The target was a DUF4345 domain-containing protein.

Target sequence: MTKYNIHLWISIPIVFSAGLSYGFYPNSFLEIQPETLDESNFNKAIMGLYFGFVTLWTFGVFMKSFYKPALISHVCFMLPMALGRLLSIILDGVPSDLYIYGTIGELALGVYGIWVLKSIASQ

Starting minibinder sequence: DDEIYDEIYPDDDEEEQKKGAKKSLRKIRKVLEKIADKAAEDGDEEILALALMFVGYYQFPEDLL

In silico complex, binder last:
Amino acid sequence: MTKYNIHLWISIPIVFSAGLSYGFYPNSFLEIQPETLDESNFNKAIMGLYFGFVTLWTFGVFMKSFYKPALISHVCFMLPMALGRLLSIILDGVPSDLYIYGTIGELALGVYGIWVLKSIASQ
Amino acid sequence: DDEIYDEIYPDDDEEEQKKGAKKSLRKIRKVLEKIADKAAEDGDEEILALALMFVGYYQFPEDLL
């Protein structure tokens, strides 16, 4: 673990836990109860999507050939998600503390990922 | 040759790198197996089916390595 992949190491357990929450325990941790079949389908799809990124980042922290794909995918995960959350704050209102800290965390991790990508591009 | 890459992957041994990834994937599957065990004890058939499906899902990335 180095300063060039620590954001991947941090993100793996966090995003895995979020995926579990969406699919297995949406009521208990995220306070998002699906009320329709469509909402339940959406939550489980998000879980599958999160697990896919967790897998890719796991490959990236161990295998050299997956490092750059993991870095790019991590930025593409974190920054657009944070922007979506910011738009919701502007249009819909301020969410609970969990989602505020999630937005801040995604922004910090995404910006950190940009710094790492720029670091390897300058070599 | 990249100093950043050499810091992260000081031993460019593909088989050792794959072992690390496989070990991490097994840890992920064990978490899902624990969720399945709890669901079985609770009689929660939906959670049990979902957990067992993702135990199988995480076998696939391990088999690719």

All structures and changes in binding described here were computed, and none was measured.

The first variant, D2I+E7R, probably left predicted binding about as tight as in the starting design. In the binder's first helix, D2 had only grazed target Q123, and isoleucine found no lasting partner. Binder E7 had rested against target T2 and Y4, whereas arginine put a positive charge near target K3, and binder I8 also lost its contact with T2. These changes carried no evident net cost, but the starting sequence remained the working design.

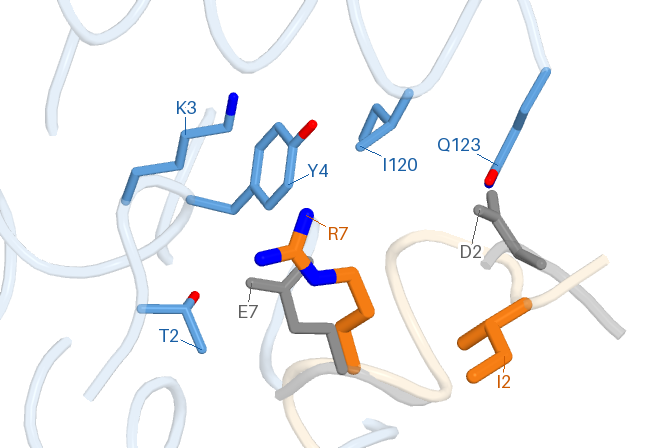
D2I+E7R near target T2, K3, Y4 and Q123, with old side chains in gray, new ones in orange and target residues in blue. Here and below, any dashes link polar atoms that lie close in one sampled model; the text follows the consensus of the predictions, so the two can differ.

According to the model, Y9L likely diminished binding severely. Binder Y9, in the loop after the first helix, had hydrogen-bonded to the backbone of target G60 and lain against F62, M63, K64 and Y67. With leucine, the binder could not be placed reliably on the target. The inference was that a hydrophobic side chain alone could not stand in for the broad aromatic ring.

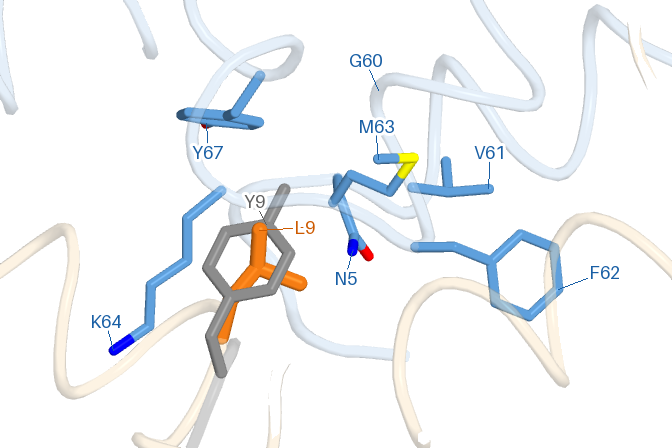
Y9L beside target G60, F62, M63, K64 and Y67.

The modelled interface of Y5Q+S24K was likely far worse than that of the working design. Binder Y5, in the first helix, had leaned on target K64 and Y67, while binder S24, in the second, had met target F62. The variant gave no trustworthy bound arrangement. Losing a ring or crowding a long, charged lysine against F62 could each have been responsible, and the two were not separated.

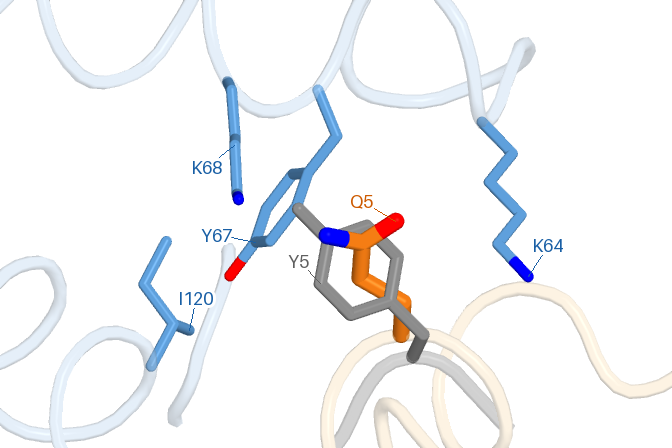
The Y5Q replacement with target K64, Y67, K68 and I120.

With Y9N, binding was expected to fall far below that of the working design. The tyrosine's hydrogen bond to target G60 and its packing from F62 to Y67 again gave way to an uncertain placement. Asparagine can form hydrogen bonds, but it is short and polar, and presumably could not cover this patch.

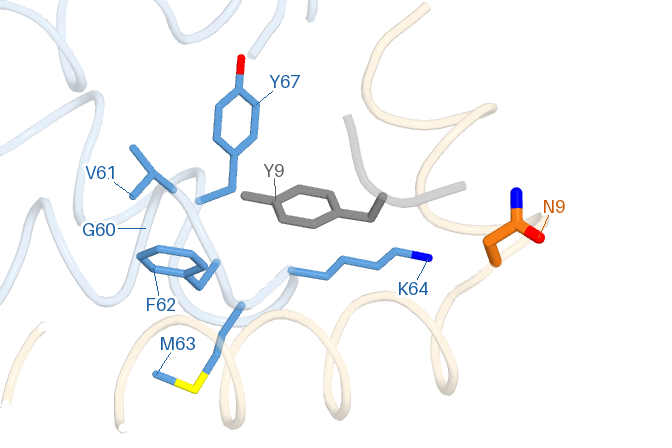
Y9N, laid onto the earlier design's pose, with target G60, F62, M63, K64 and Y67.

In the L25I variant, predicted recognition of the target was about equal to that of the working design. Binder L25, in the second helix, had only brushed target F59, and isoleucine settled more fully against it. Reshaping this hydrophobic side chain brought no clear benefit, so leucine stayed.

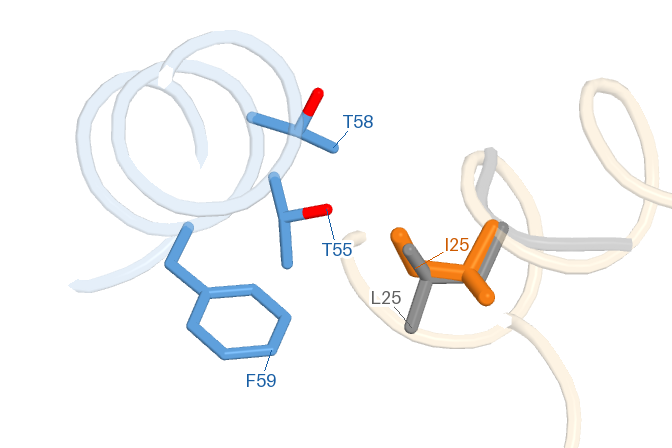
L25I near target T55, T58 and F59.

Y9W probably tightened the binder's predicted hold on the target. Tryptophan kept the contacts with target F62, M63, K64 and Y67, and its hydrogen bond went to the backbone of F62 instead of G60. Binder D12 gained packing against target K64, while binder I8 lost target Y4. The indole plausibly suited the site because it combines a wide aromatic face with a hydrogen-bond donor. Y9W entered the working design.

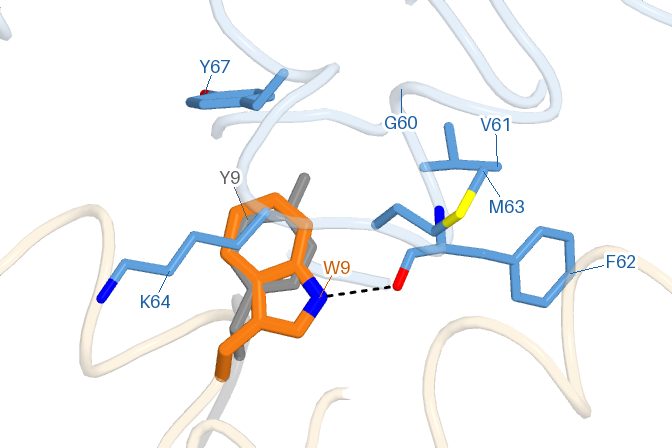
Y9W among target G60, F62, M63, K64 and Y67.

The model indicated that I4K likely weakened binding. Binder I4, in the first helix, had nestled among target Y4, S119, I120 and Q123, and lysine retained only S119. Binder E7 lost target T2 and Y4, while binder I8 traded T2 for Y4. A charged, flexible side chain seemed a poor match for this partly hydrophobic site and may have unsettled its neighbours.

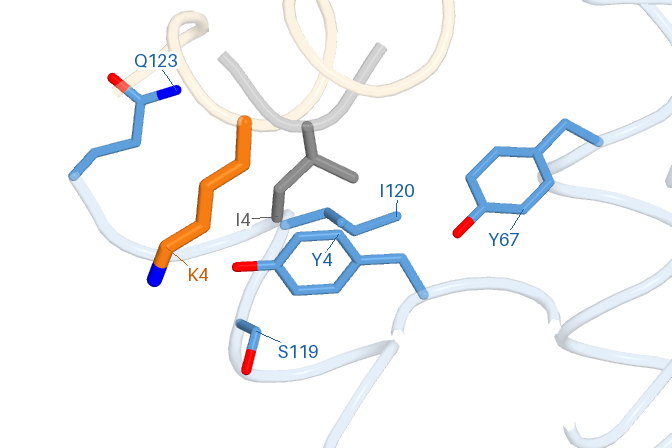
I4K with target Y4, S119, I120 and Q123.

For L50V, the computed interface was likely on a par with that of the working design. Binder L50, in the third helix, had contacted target F24 and M47. Valine kept F24 and met K44 in place of M47, and binder F54 picked up target G48. The smaller hydrophobic residue appeared to be tolerated, but it was not adopted.

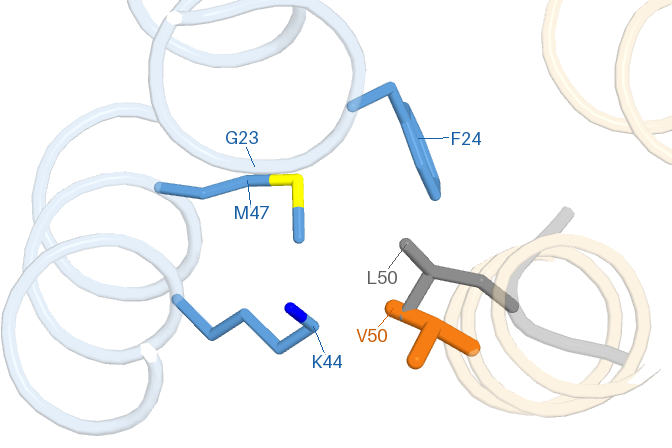
L50V near target G23, F24, K44 and M47.

Once D2E was introduced, binding was expected to stay about level. The binder's aspartate had made only glancing contact with target Q123, and the longer glutamate made none that persisted, although binder F54 again gained target G48. Position 2 seemed to contribute little to the interface, and the working design was unchanged.

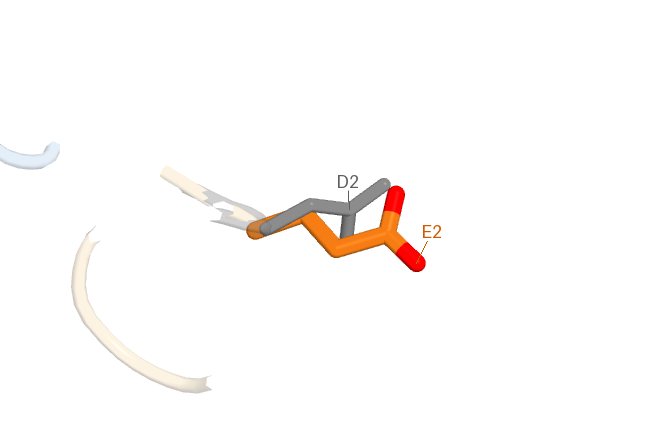
D2E, with no target residue close enough to be drawn.

Predicted recognition in the D1M+W9Y variant was poorer than in the working design. At the binder's N-terminus, a backbone hydrogen bond from D1 to target Q123 became a faint touch from methionine. Tyrosine moved the loop's hydrogen bond from target F62 back to G60, and binder D12 lost its packing against target K64. The earlier comparison of tyrosine and tryptophan made W9Y the likelier cause, though a share for D1M could not be excluded.

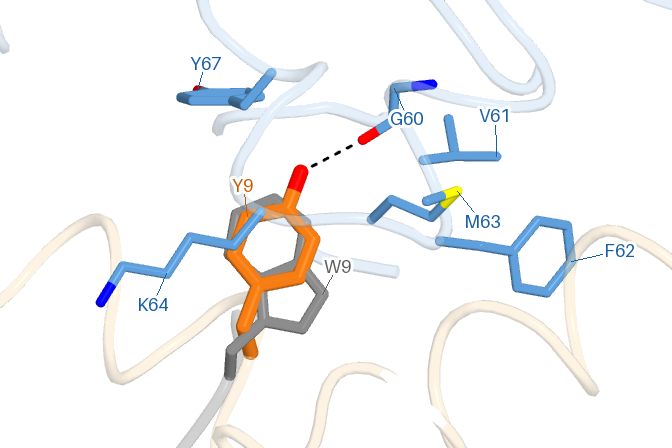
The W9Y replacement beside target G60, F62, M63, K64 and Y67.

D1S+E3A probably left the binder more tightly bound in the model. Serine gave up the backbone hydrogen bond to target Q123 and only skimmed I120 and Q123. Binder position 3, in the first helix, hardly reached Q123 as either glutamate or alanine, and binder F54 gained target G48. These contacts did not readily explain the result. Removing two charges from a very acidic stretch may have steadied the helix, but neither replacement was tested alone. Both were carried forward.

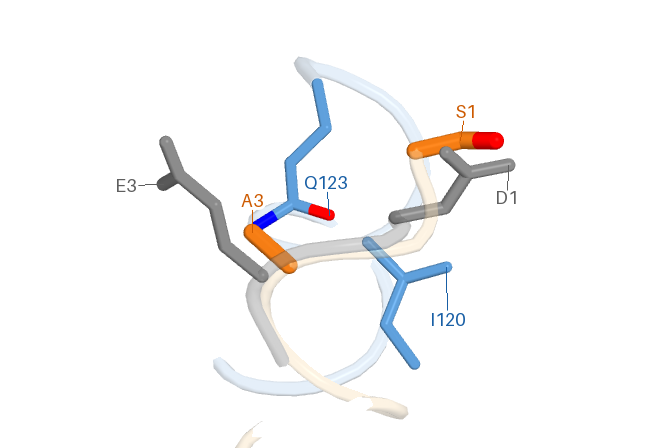
D1S+E3A near target I120 and Q123.

By the model's account, W9V likely caused a large loss of binding. Valine still met target F62 and K64 and formed a backbone hydrogen bond with K64, but it lacked tryptophan's contacts with M63 and Y67 and its bond to F62. Binder Y5 also lost target K64. A new salt bridge from binder D6 to target K64 and new packing of binder I8 against target Y4 and N5 apparently could not make up for the missing ring.

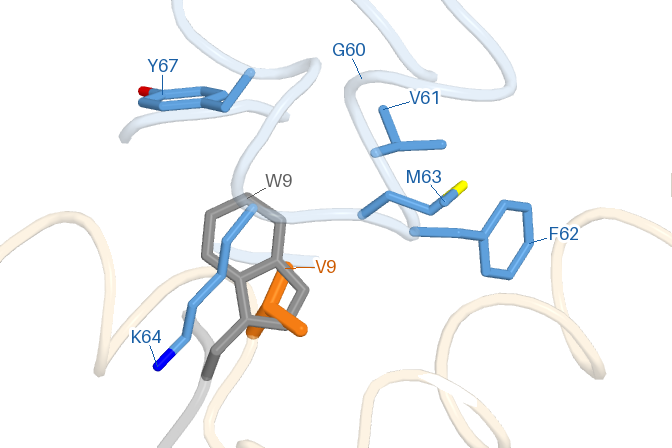
W9V with target F62, M63, K64 and Y67.

The predicted interface of S1P+I35A was likely worse than that of the working design. Binder position 1 stayed marginal as proline. Binder I35, in the second helix, had lain against target L20 and F24, whereas alanine scarcely reached F24 and Y25, and binder L32 lost F24 as well. Thinner cover over this hydrophobic patch was a reasonable explanation, although the proline's effect was not separated from it.

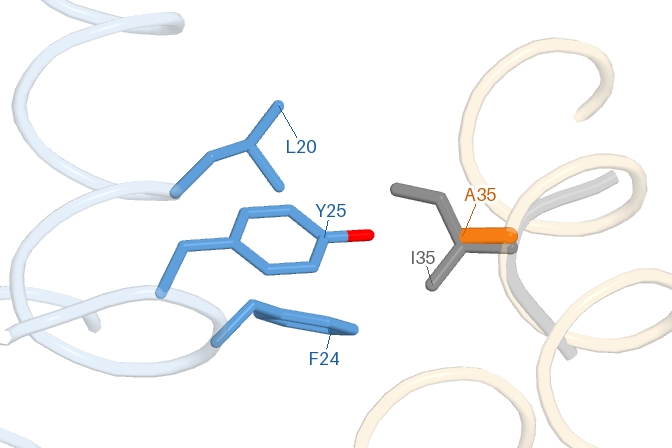
The I35A replacement near target L20, F24 and Y25.

With E46K+L65R in place, binding was expected to remain roughly where it was. Lysine removed the salt bridge between binder E46, in the third helix, and target K44. At the binder's C-terminus, L65 had covered target F59 and M63, while arginine only grazed F66. New contacts from binder A21 to target F59 and from binder L25 to target T58 may have compensated, or the lost ones may have mattered little. The pair was not kept.

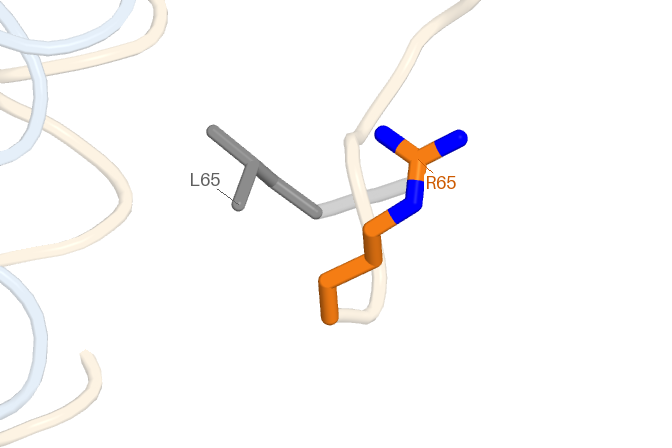
The L65R replacement, with the old binder laid onto the new pose and no target residue near enough to be drawn.

In the W9F variant, modelled recognition of the target was poorer than in the working design. Phenylalanine preserved the packing against target F62, M63, K64 and Y67, and binder I8 regained target Y4, but the hydrogen bond to the F62 backbone disappeared. This suggested that a ring supplied much of what the site needed, with tryptophan's donor or greater size adding more.

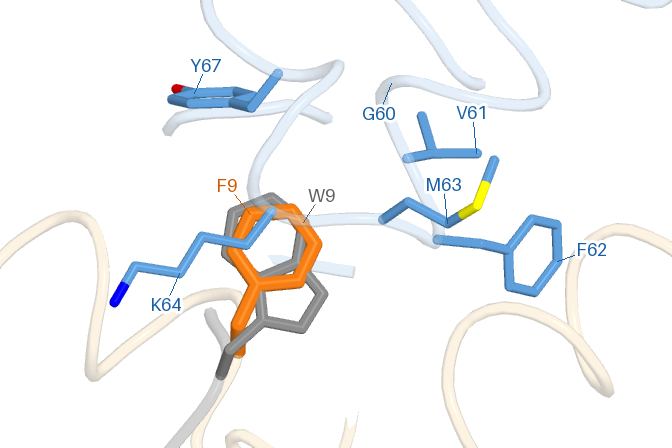
W9F among target F62, M63, K64 and Y67.

W9F+R29K probably left predicted binding about as tight as in the working design. Phenylalanine again kept the packing and lost the hydrogen bond, while binder position 29, in the second helix, had no stable target contact before or after. Binder I8 gained target Y4, and binder K18 gained target M63. The contacts did not clearly explain the difference from W9F alone, so the cost of phenylalanine may depend on context. W9 and R29 were retained.

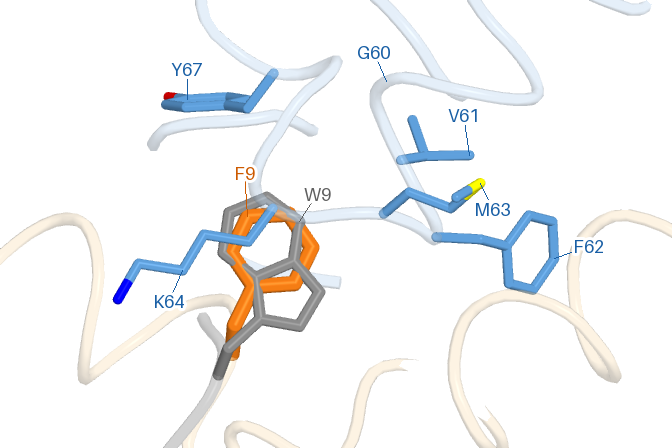
The W9F replacement of W9F+R29K, with target F62, M63, K64 and Y67.

From what the model showed, L25H+Y57T likely diminished binding. Binder L25 by now rested against target F59, and histidine contacted both F59 and T55. In the binder's third helix, Y57 had lightly touched target F51, G52 and T55, and threonine held none of them. A more polar side chain beside F59, the loss of a ring at the interface's edge, or both could have accounted for the decline.

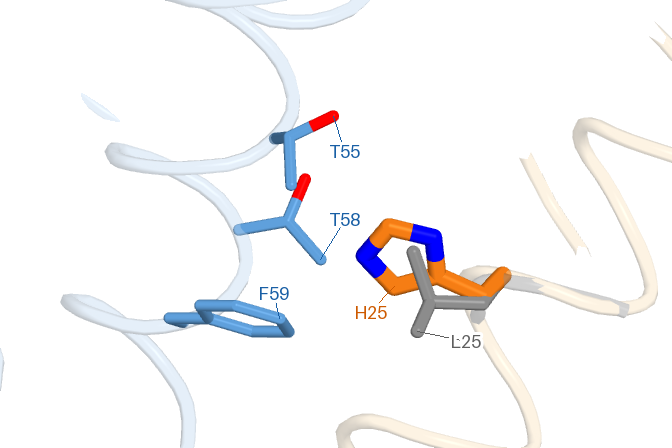
The L25H replacement beside target T55, T58 and F59.

For P61L, the computed interface was likely better than that of the working design. Binder P61, in the third helix, had sat against target T55, yet leucine only brushed it, and binder Y58 lost its packing against target F51. The contacts therefore did not explain the gain. Proline lacks the backbone NH that helices use for hydrogen bonding, so replacing it may have eased the end of the helix. The replacement was kept.

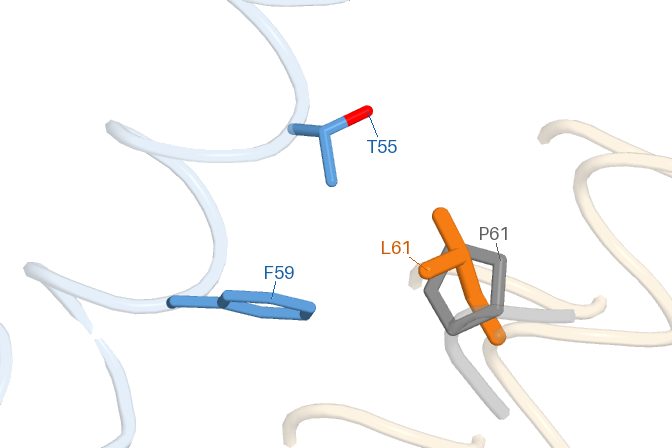
P61L near target T55 and F59.

The best design overall carried D1S+E3A+Y9W+P61L. It was predicted to bind far better than the starting design, and its interface was modelled with confidence.

Final minibinder sequence: SDAIYDEIWPDDDEEEQKKGAKKSLRKIRKVLEKIADKAAEDGDEEILALALMFVGYYQFLEDLL

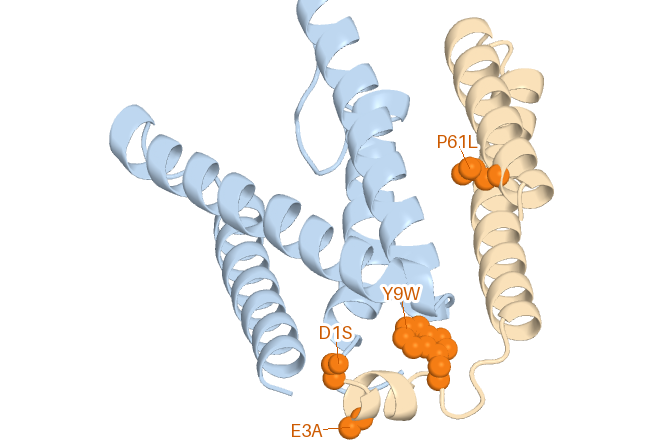
The whole final complex, with the target in pale blue, the binder in pale orange and side chains that differ from the start as orange spheres.

The predictions most clearly favored a large aromatic residue at binder position 9, lying across target F62, M63, K64 and Y67 and donating a hydrogen bond to the backbone. Tryptophan did best, tyrosine less well, and phenylalanine matched it only alongside R29K. Leucine, valine and asparagine were all heavily disfavored. Binder Y5, D12, Q17, A21 and S24 surrounded the same patch, and the joint replacement Y5Q+S24K was very costly. At binder position 4, hydrophobic isoleucine was preferred over lysine against target Y4 and I120.

Elsewhere, the favored design was largely hydrophobic. Binder I28 and V31 met target F16, and binder L32, I35, I47, L50 and A51 gathered around target F24. Valine was tolerated at position 50, whereas the variant with alanine at 35 fared worse. Binder F54 covered target M47, G48 and F51, and binder Y58 hydrogen-bonded to target F51 and T55, although neither binder residue was varied.

The predictions left more freedom at binder positions 2, 7, 46 and 65. They favored a less acidic N-terminus and leucine over proline at position 61, both at the fringe of the interface, and they argued most firmly against giving up the ring at position 9.